User: The target is a HEAT repeat domain-containing protein from Gammaproteobacteria.

Target sequence: MIQFFKFHVLRAKLQILSDAETCMPIEIFSLSRKMADFYPSPKIQILYEEFIDNDNAFVRRAMMTAIRFIGGEFAKSNVESVRSLLHDENGWVAYDAIWALSENDLINENDEKVIRKFAIPYQDLELEELSELSVQEANDYRNKMAAEVLCKFASA

Starting minibinder sequence: MDFSGYSKKERMAMDLLLQEAMNAPKELREAAKEIIRALIKVKAEKGSFDKKDIKKAFSKQRKNLSPENKKILDEVFEVVT

Predicted starting complex, target first:
């Protein structure tokens, strides 16, 4: 009964997010936290399969962030979907995917090759330079995360 | 800004605050920036920051915000702690 209610609330929130034209990051992260709190319910996998490839990048970000929060066996069992989002057209989704793989120690040799394509120059803004989010800033953060991840491999 | 050397929890807090600052209207953006500055200072002085440090930084900025932005900041606090 309670899990049935939580499932439908989460599903409704994801559907609302899928229609959003703008979104504060806290809306994504808060929803992802609630999904992670719903784990280990097996119904979380139903949400994941329904929403992982949603047309709205906010939803894809929410799913990646939830996978990162849950981690463990859930991240391992869904790793191929995470890997597919390394190629995401939205730089923040790709950033989230790189972070999810790295935090869960799931980067393999092929992932490293893909991530290396993003380890290119990026603009590292100072705190005073921050403004409203832009596509350029998303790609810079994706590239920065890629570089950081590869640096760990070189040091290891 | 370089967050290498931050723990998973510290990195989470800094990344969310940074992303809020990039998306927020001026009042909330400036509050998020001041919280980031405060936590960087704590990290430099103590080597780490914890929930108490985060709460202190948030509380200092919270009192100057509109009711709407206080609510948003409270939500950010709940996620990062």
């Amino acid at each position: 009964m309670i899990q049935f209610f939580k499932f439908h609330v989460l599903r409704a929130k994801l559907q609302i997010l899928s229609d959003a034209e703008t979104c504060m990051p806290i809306e994504i992260f808060s929803l992802s936290r609630k999904m992670a709190d719903f784990y280990p319910s097996p119904k979380i996998q139903i949400l994941y399969e329904e929403f992982i490839d949603n047309d709205n990048a906010f939803v894809r970000r929410a799913m990646m962030t939830a996978i990162r929060f849950i981690g463990g066996e859930f991240a391992k069992s869904n790793v191929e979907s995470v890997r597919s989002l390394l190629h995401d057209e939205n730089g923040w989704v790709a950033y989230d995917a790189i972070w999810a793989l790295s935090e869960n120690d799931l980067i393999n040799e092929n992932d490293e090759k893909v991530i290396r394509k993003f380890a290119i120059p990026y603009q590292d803004l100072e705190l005073e330079e921050l403004s409203e989010l832009s596509v350029q800033e998303a790609n810079d953060y994706r590239n920065k995360m890629a570089a950081e991840v590869l640096c760990k491999f070189a040091s290891a | 800004m370089d967050f290498s050397g931050y723990s998973k929890k510290e990195r989470m807090a800094m990344d969310l605050l940074l992303q809020e600052a990039m998306n927020a209207p001026k009042e909330l953006r400036e509050a998020a920036k001041e919280i980031i500055r405060a936590l960087i200072k704590v990290k430099a002085e103590k080597g780490s920051f914890d929930k108490k440090d985060i709460k202190k930084a948030f509380s200092k900025q919270r009192k100057n915000l509109s009711p709407e932005n206080k609510k948003i900041l409270d939500e950010v606090f709940e996620v990062v702690t």

All structures and binding outcomes here are computed, with no experiments behind them.

Is the binder mutation pair N23F/I40K bad news for binding?

Reply: No, it is predicted to be very good news, and this becomes the best design so far. In the loop after the binder's first helix, Asn23 lies against target Met24, Pro25 and Leu133. Phe23 keeps Pro25 and reaches Trp92, both plausible partners for an aromatic ring. Position 40 makes no steady contact before or after, which points toward Phe23 without isolating it.

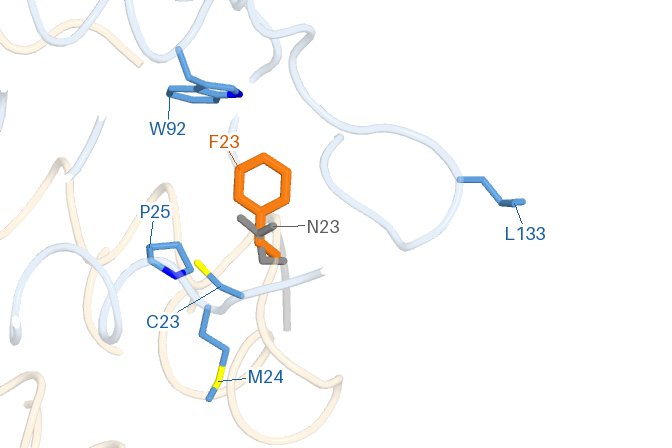
N23F near target Met24, Pro25, Trp92 and Leu133, with the old side chain gray, the new one orange and target residues blue. Here and below, any dashes link polar atoms that lie close in one sampled model; a bond that most other predictions lack is treated as absent in the text.

User: Tag the L16I/V76A variant as better, worse or a tie against that design.

Reply: Worse, by a wide predicted margin. Leu16, in the first helix, spans target Pro25, Ile26 and Phe29, whereas Ile16 touches only Phe29. Branching close to the backbone may fit this hydrophobic patch poorly. Ala76, in the fourth helix, still meets target Ile26, as valine does.

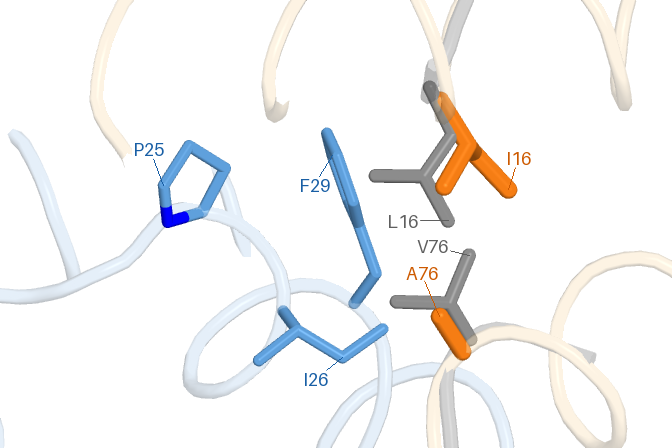
L16I/V76A with target Pro25, Ile26 and Phe29.

User: How does L16M/E20M/F23N look for binding?

Reply: Poor: predicted binding deteriorates sharply. Met16 keeps leucine's partners, Met20 loses glutamate's hydrogen bond to the target's Ile26 backbone, and Asn23 trades target Trp92 for a hydrogen bond to the Cys23 backbone. Any of these could contribute.

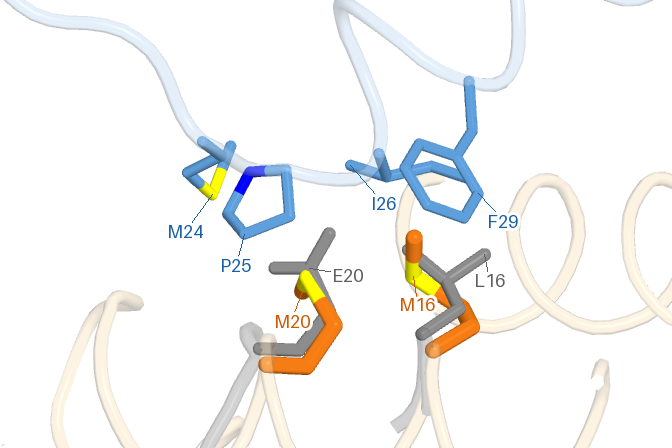
L16M/E20M with target Met24, Pro25, Ile26 and Phe29.

User: Does E20M/I36A spell bad news?

Reply: No, predicted binding improves, and both mutations are carried forward. Met20 gives up the backbone hydrogen bond but adds target Met24 to Pro25 and Ile26, a nonpolar stretch that probably suits methionine. Ala36, in the second helix, retains isoleucine's contact with target Leu127, and binder Lys40 now forms a salt bridge with target Glu126. E20M alone therefore seems an unlikely cause of the previous drop.

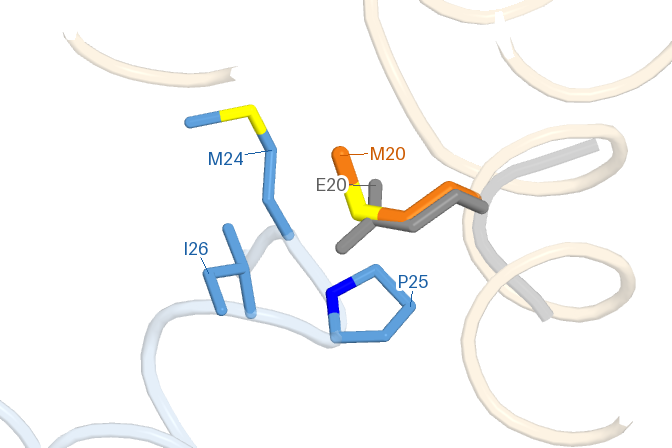
E20M with target Met24, Pro25 and Ile26.

User: Better, worse or tie for M1K/K40R?

Reply: Worse, in the prediction. The backbone of binder Met1 hydrogen-bonds to target Asp124 and Lys144, while Lys1 keeps only the Lys144 bond. Arg40 rests on target Leu127 and loses the Glu126 salt bridge, so preserving a charge does not guarantee preserving its pairing.

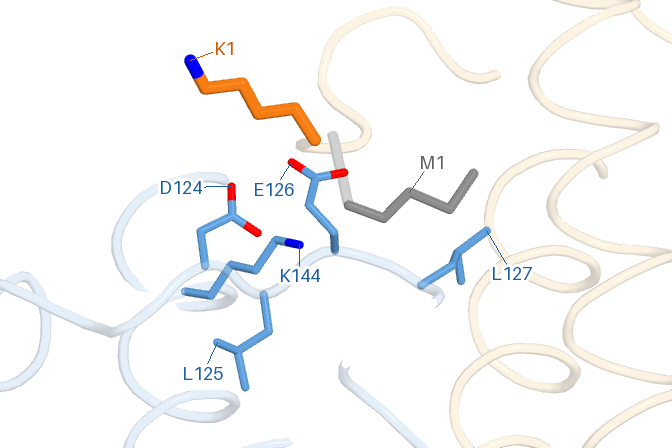
M1K with target Asp124, Leu127 and Lys144.

User: What is the outlook for L16F/E75A?

Reply: Poor, with far weaker predicted binding. In the best design so far, Leu16 covers the target's Pro25, Ile26 and Phe29, while Glu75 touches Ile26, hydrogen-bonds to Ser30 and pairs with Lys34. The variant cannot be placed reliably on the target, so its contacts are unknown. Crowding at 16 and lost polar bonds at 75 are both possible causes.

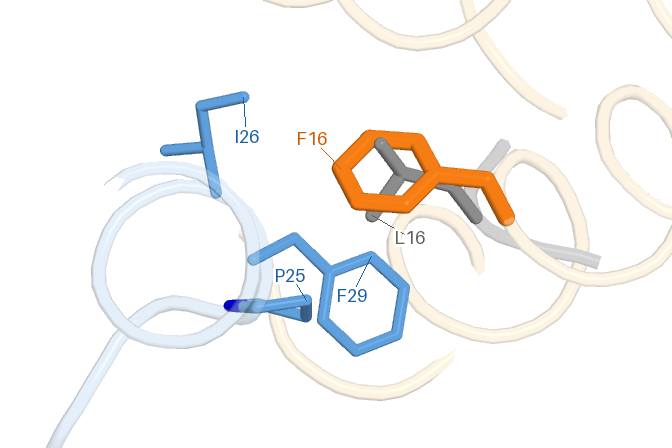
L16F with target Pro25, Ile26 and Phe29.

User: Would E75K/V80F be bad news for the binder?

Reply: Yes, the predicted loss is large. Lys75 stays against target Ile26 but loses the bonds to Ser30 and Lys34, and a positive charge near that lysine is probably unwelcome. Val80 has no steady target contact, and Phe80 only grazes target Arg33.

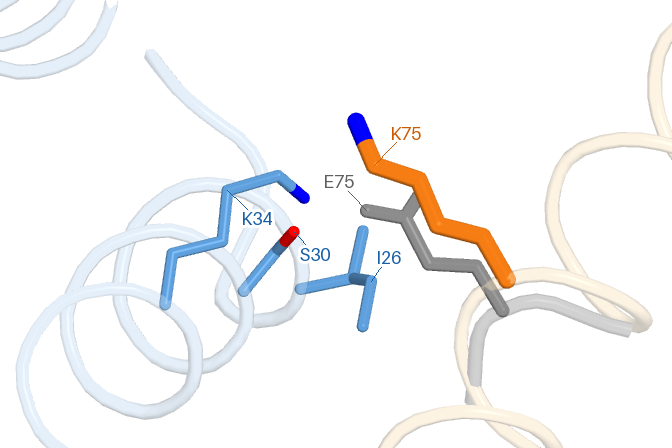
E75K with target Ile26, Ser30 and Lys34.

User: Which tag fits R11L/M22V: better, worse or tie?

Reply: Worse, and predicted to be much worse. Both sit in the first helix. Leu11 touches target Trp99 but cannot replace arginine's salt bridge with Glu148. Met22 reaches target Trp92, Leu130, Val135 and Gln136, while the shorter Val22 meets only Leu130 and Glu132. Lost charge pairing and lost reach may both matter.

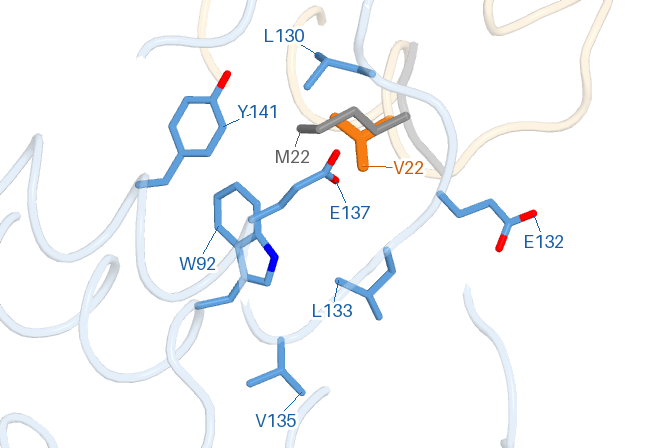
M22V with target Trp92, Leu130, Glu132 and Val135.

User: How does S7N/R37K/K63P look?

Reply: Unremarkable, with predicted binding about the same, so the mutations are not kept. Binder positions 7 and 63 have no steady target contact in either form. Position 37 stays positive and shifts from target Leu127 to Glu128, apparently an even trade.

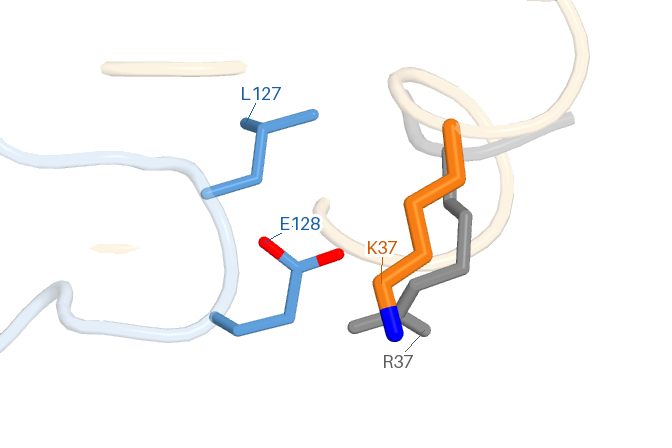
R37K with target Leu127 and Glu128.

User: Is M22L/F23N bad news?

Reply: No, neither good nor bad in the prediction, and the best design so far stands. Leu22 keeps target Trp92 and Leu130, exchanging Val135 and Gln136 for Leu133 and Tyr141. Asn23 again swaps Trp92 for a hydrogen bond to the target's Cys23 backbone. Either leucine compensates, or Phe23 matters less here than the first variant suggests.

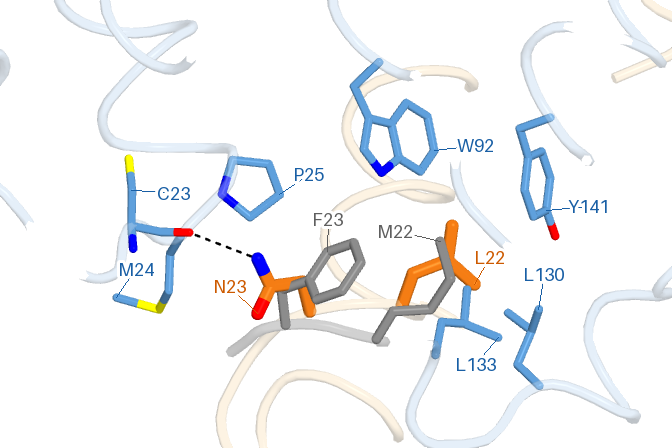
M22L/F23N with target Cys23, Pro25, Trp92, Leu130, Leu133 and Tyr141.

User: Tag L18F/M22Q/V80I as better, worse or a tie.

Reply: Better, as modelled, and it becomes the best design so far. Leu18, in the first helix, only brushes target Leu127, Leu130 and Tyr141; Phe18 sits firmly against them and Gln136, probably filling spare room. Gln22 loses target Trp92 but keeps Leu130, Val135 and Gln136, and its amide hydrogen-bonds to the Gln136 backbone. Position 80 still has no steady contact. The credit cannot be divided among the mutations.

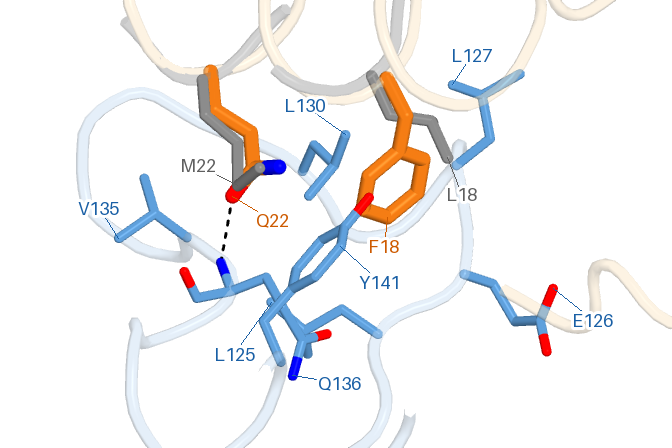
M22Q/L18F with target Leu127, Leu130, Val135, Gln136 and Tyr141.

User: What are the prospects for R11Y/Q22F?

Reply: Poor: computed binding falls steeply. Tyr11 preserves arginine's hydrogen bond to target Tyr95 and touches Trp99 and Met145, but loses the Glu148 salt bridge. Phe22 gives up glutamine's contacts, backbone bond included, and meets only target Leu133. The added aromatic surface seems not to repay the lost polar pairings.

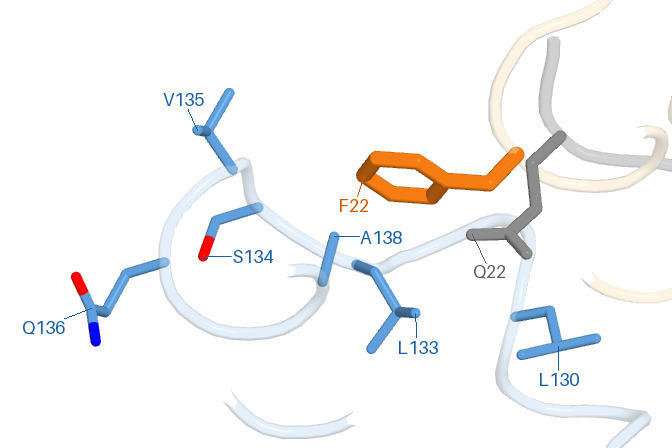
Q22F with target Leu130, Leu133, Val135 and Gln136.

User: Is F18Y/M20H bad news for binding?

Reply: Yes, predicted binding weakens. Of phenylalanine's target partners, Tyr18 retains only Leu127, perhaps because its hydroxyl is awkward in a largely nonpolar site. His20 restores the hydrogen bond to the target's Ile26 backbone but loses Met24. As with glutamate, that bond may be worth less than methionine's packing.

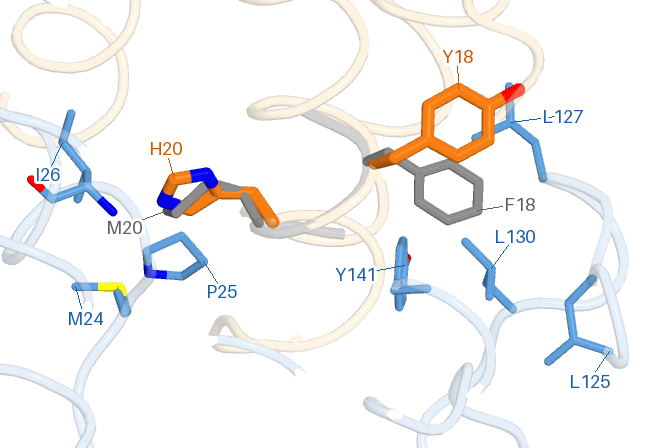
F18Y/M20H with target Met24, Ile26, Leu127, Leu130 and Tyr141.

User: Is M1Q/Q22R better, worse or a tie?

Reply: Worse, with a large predicted drop. Met1 makes backbone hydrogen bonds to target Asp124, Leu125 and Lys144, whereas Gln1 has no steady contact, so methionine may help position the chain's end. Arg22 lies against target Leu130 and Tyr141, losing Val135 and the Gln136 backbone bond.

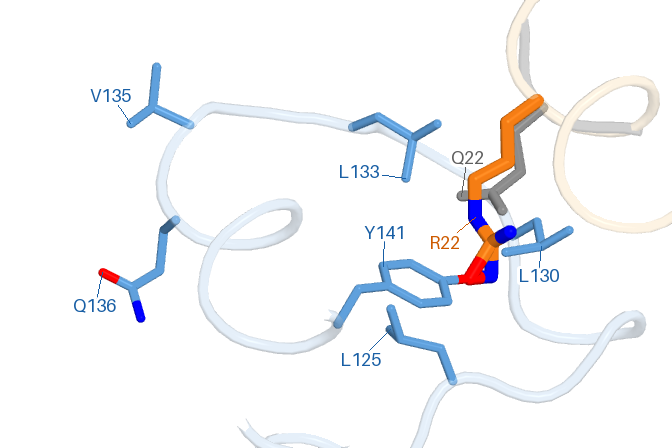
Q22R with target Leu130, Val135, Gln136 and Tyr141.

User: How does L28Y/E75D/V76I look for binding?

Reply: Poor; predicted binding declines. Leu28, in the second helix, skims target Met24, and Tyr28 has no steady contact. Positions 75 and 76 touch target Ile26 before and after, so the mutated residues' contacts explain little. Elsewhere, binder Leu16 loses Ile26 and Phe23 loses Trp92, hinting at a shifted fit.

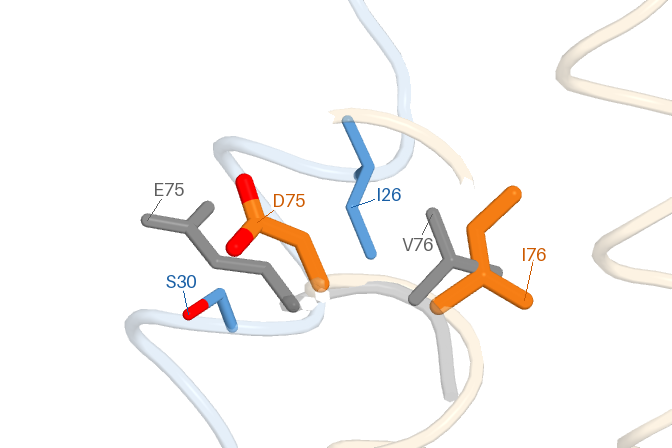
E75D/V76I with target Ile26 and Ser30.

User: Does L16I/R37Y mean bad news?

Reply: Yes, it is expected to bind less well. Tyr37 lies more fully against target Leu127 and Glu128 than arginine does, but Ile16 again keeps Phe29 while losing Pro25 and Ile26. The same loss alongside a different second mutation makes isoleucine the likelier cause.

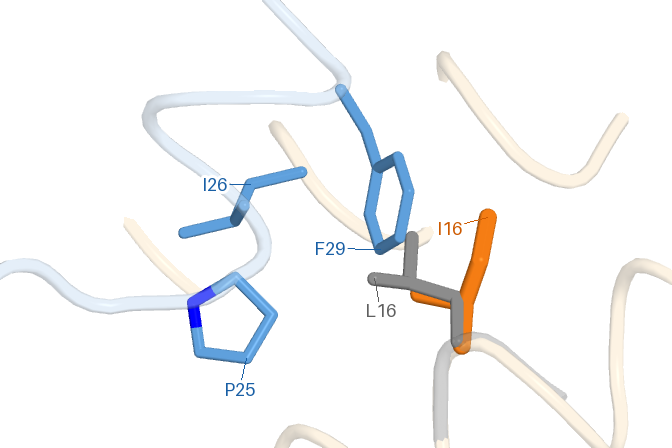
L16I with target Pro25, Ile26 and Phe29.

User: Tag M12Q/L16F: better, worse or tie?

Reply: Worse, by a large predicted margin. Met12, in the first helix, nestles among target Phe29, Phe69 and Trp99. Gln12 leaves them for a hydrogen bond to Arg68, probably a poor exchange for nonpolar burial. Phe16 keeps leucine's partners, so its contacts reveal no fault, though both variants carrying it fare badly.

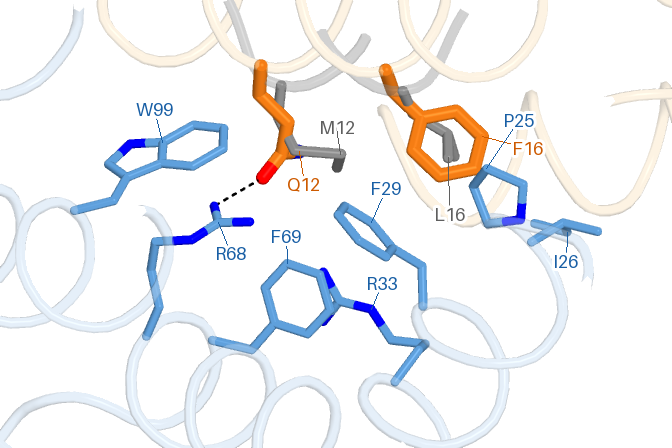
M12Q/L16F with target Pro25, Ile26, Phe29, Arg68, Phe69 and Trp99.

User: Which design is best overall, and what does this target want from a binder?

Reply: The best is the L18F/M22Q/V80I variant, which also carries N23F/I40K and E20M/I36A. It has a confidently modelled interface and far better predicted binding than the start.

Final sequence: MDFSGYSKKERMAMDLLFQMAQFAPKELREAAKEIARALKKVKAEKGSFDKKDIKKAFSKQRKNLSPENKKILDEVFEVIT

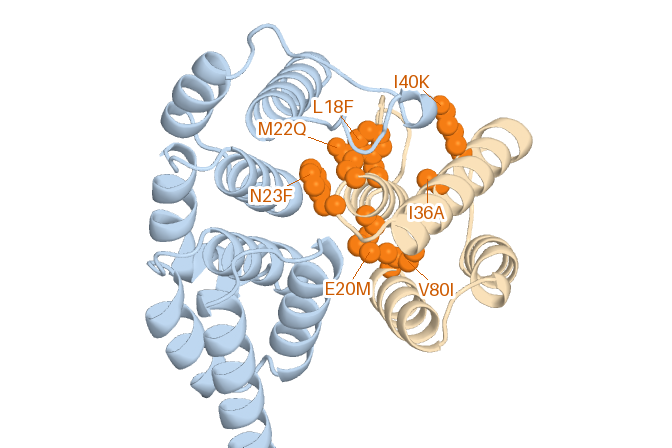
The whole final complex, with the target pale blue, the binder pale orange and side chains that differ from the start as orange spheres.

The predictions favor a first helix that covers the target's hydrophobic patches: Met12 against Phe29, Phe69 and Trp99, Leu16 and Met20 over Pro25 and Ile26, and Phe18 against Leu127, Leu130 and Tyr141. Just beyond it, Phe23 meets target Trp92, although asparagine ties when paired with Leu22.

They also favor well-placed polar partners: binder Arg11 for target Glu148, Lys40 for Glu126, and Gln22 for the Gln136 backbone, with methionine or leucine also workable at 22. Binder Asp15, bonded to target Tyr95 and Tyr141, and Gln19, bonded to Arg61, are never varied. Met1 holds the binder's tip to the target through its backbone, while Glu75, Val76 and Val79 of the fourth helix lie against target Ile26.

The predictions argue against replacing Leu16, even with another hydrophobic residue, and against losing Met1, Arg11 or Glu75. They also disfavor glutamine at 12, tyrosine at 18, histidine at 20, and valine, phenylalanine or arginine at 22. Every variant combines mutations, so these single-position preferences remain inferences.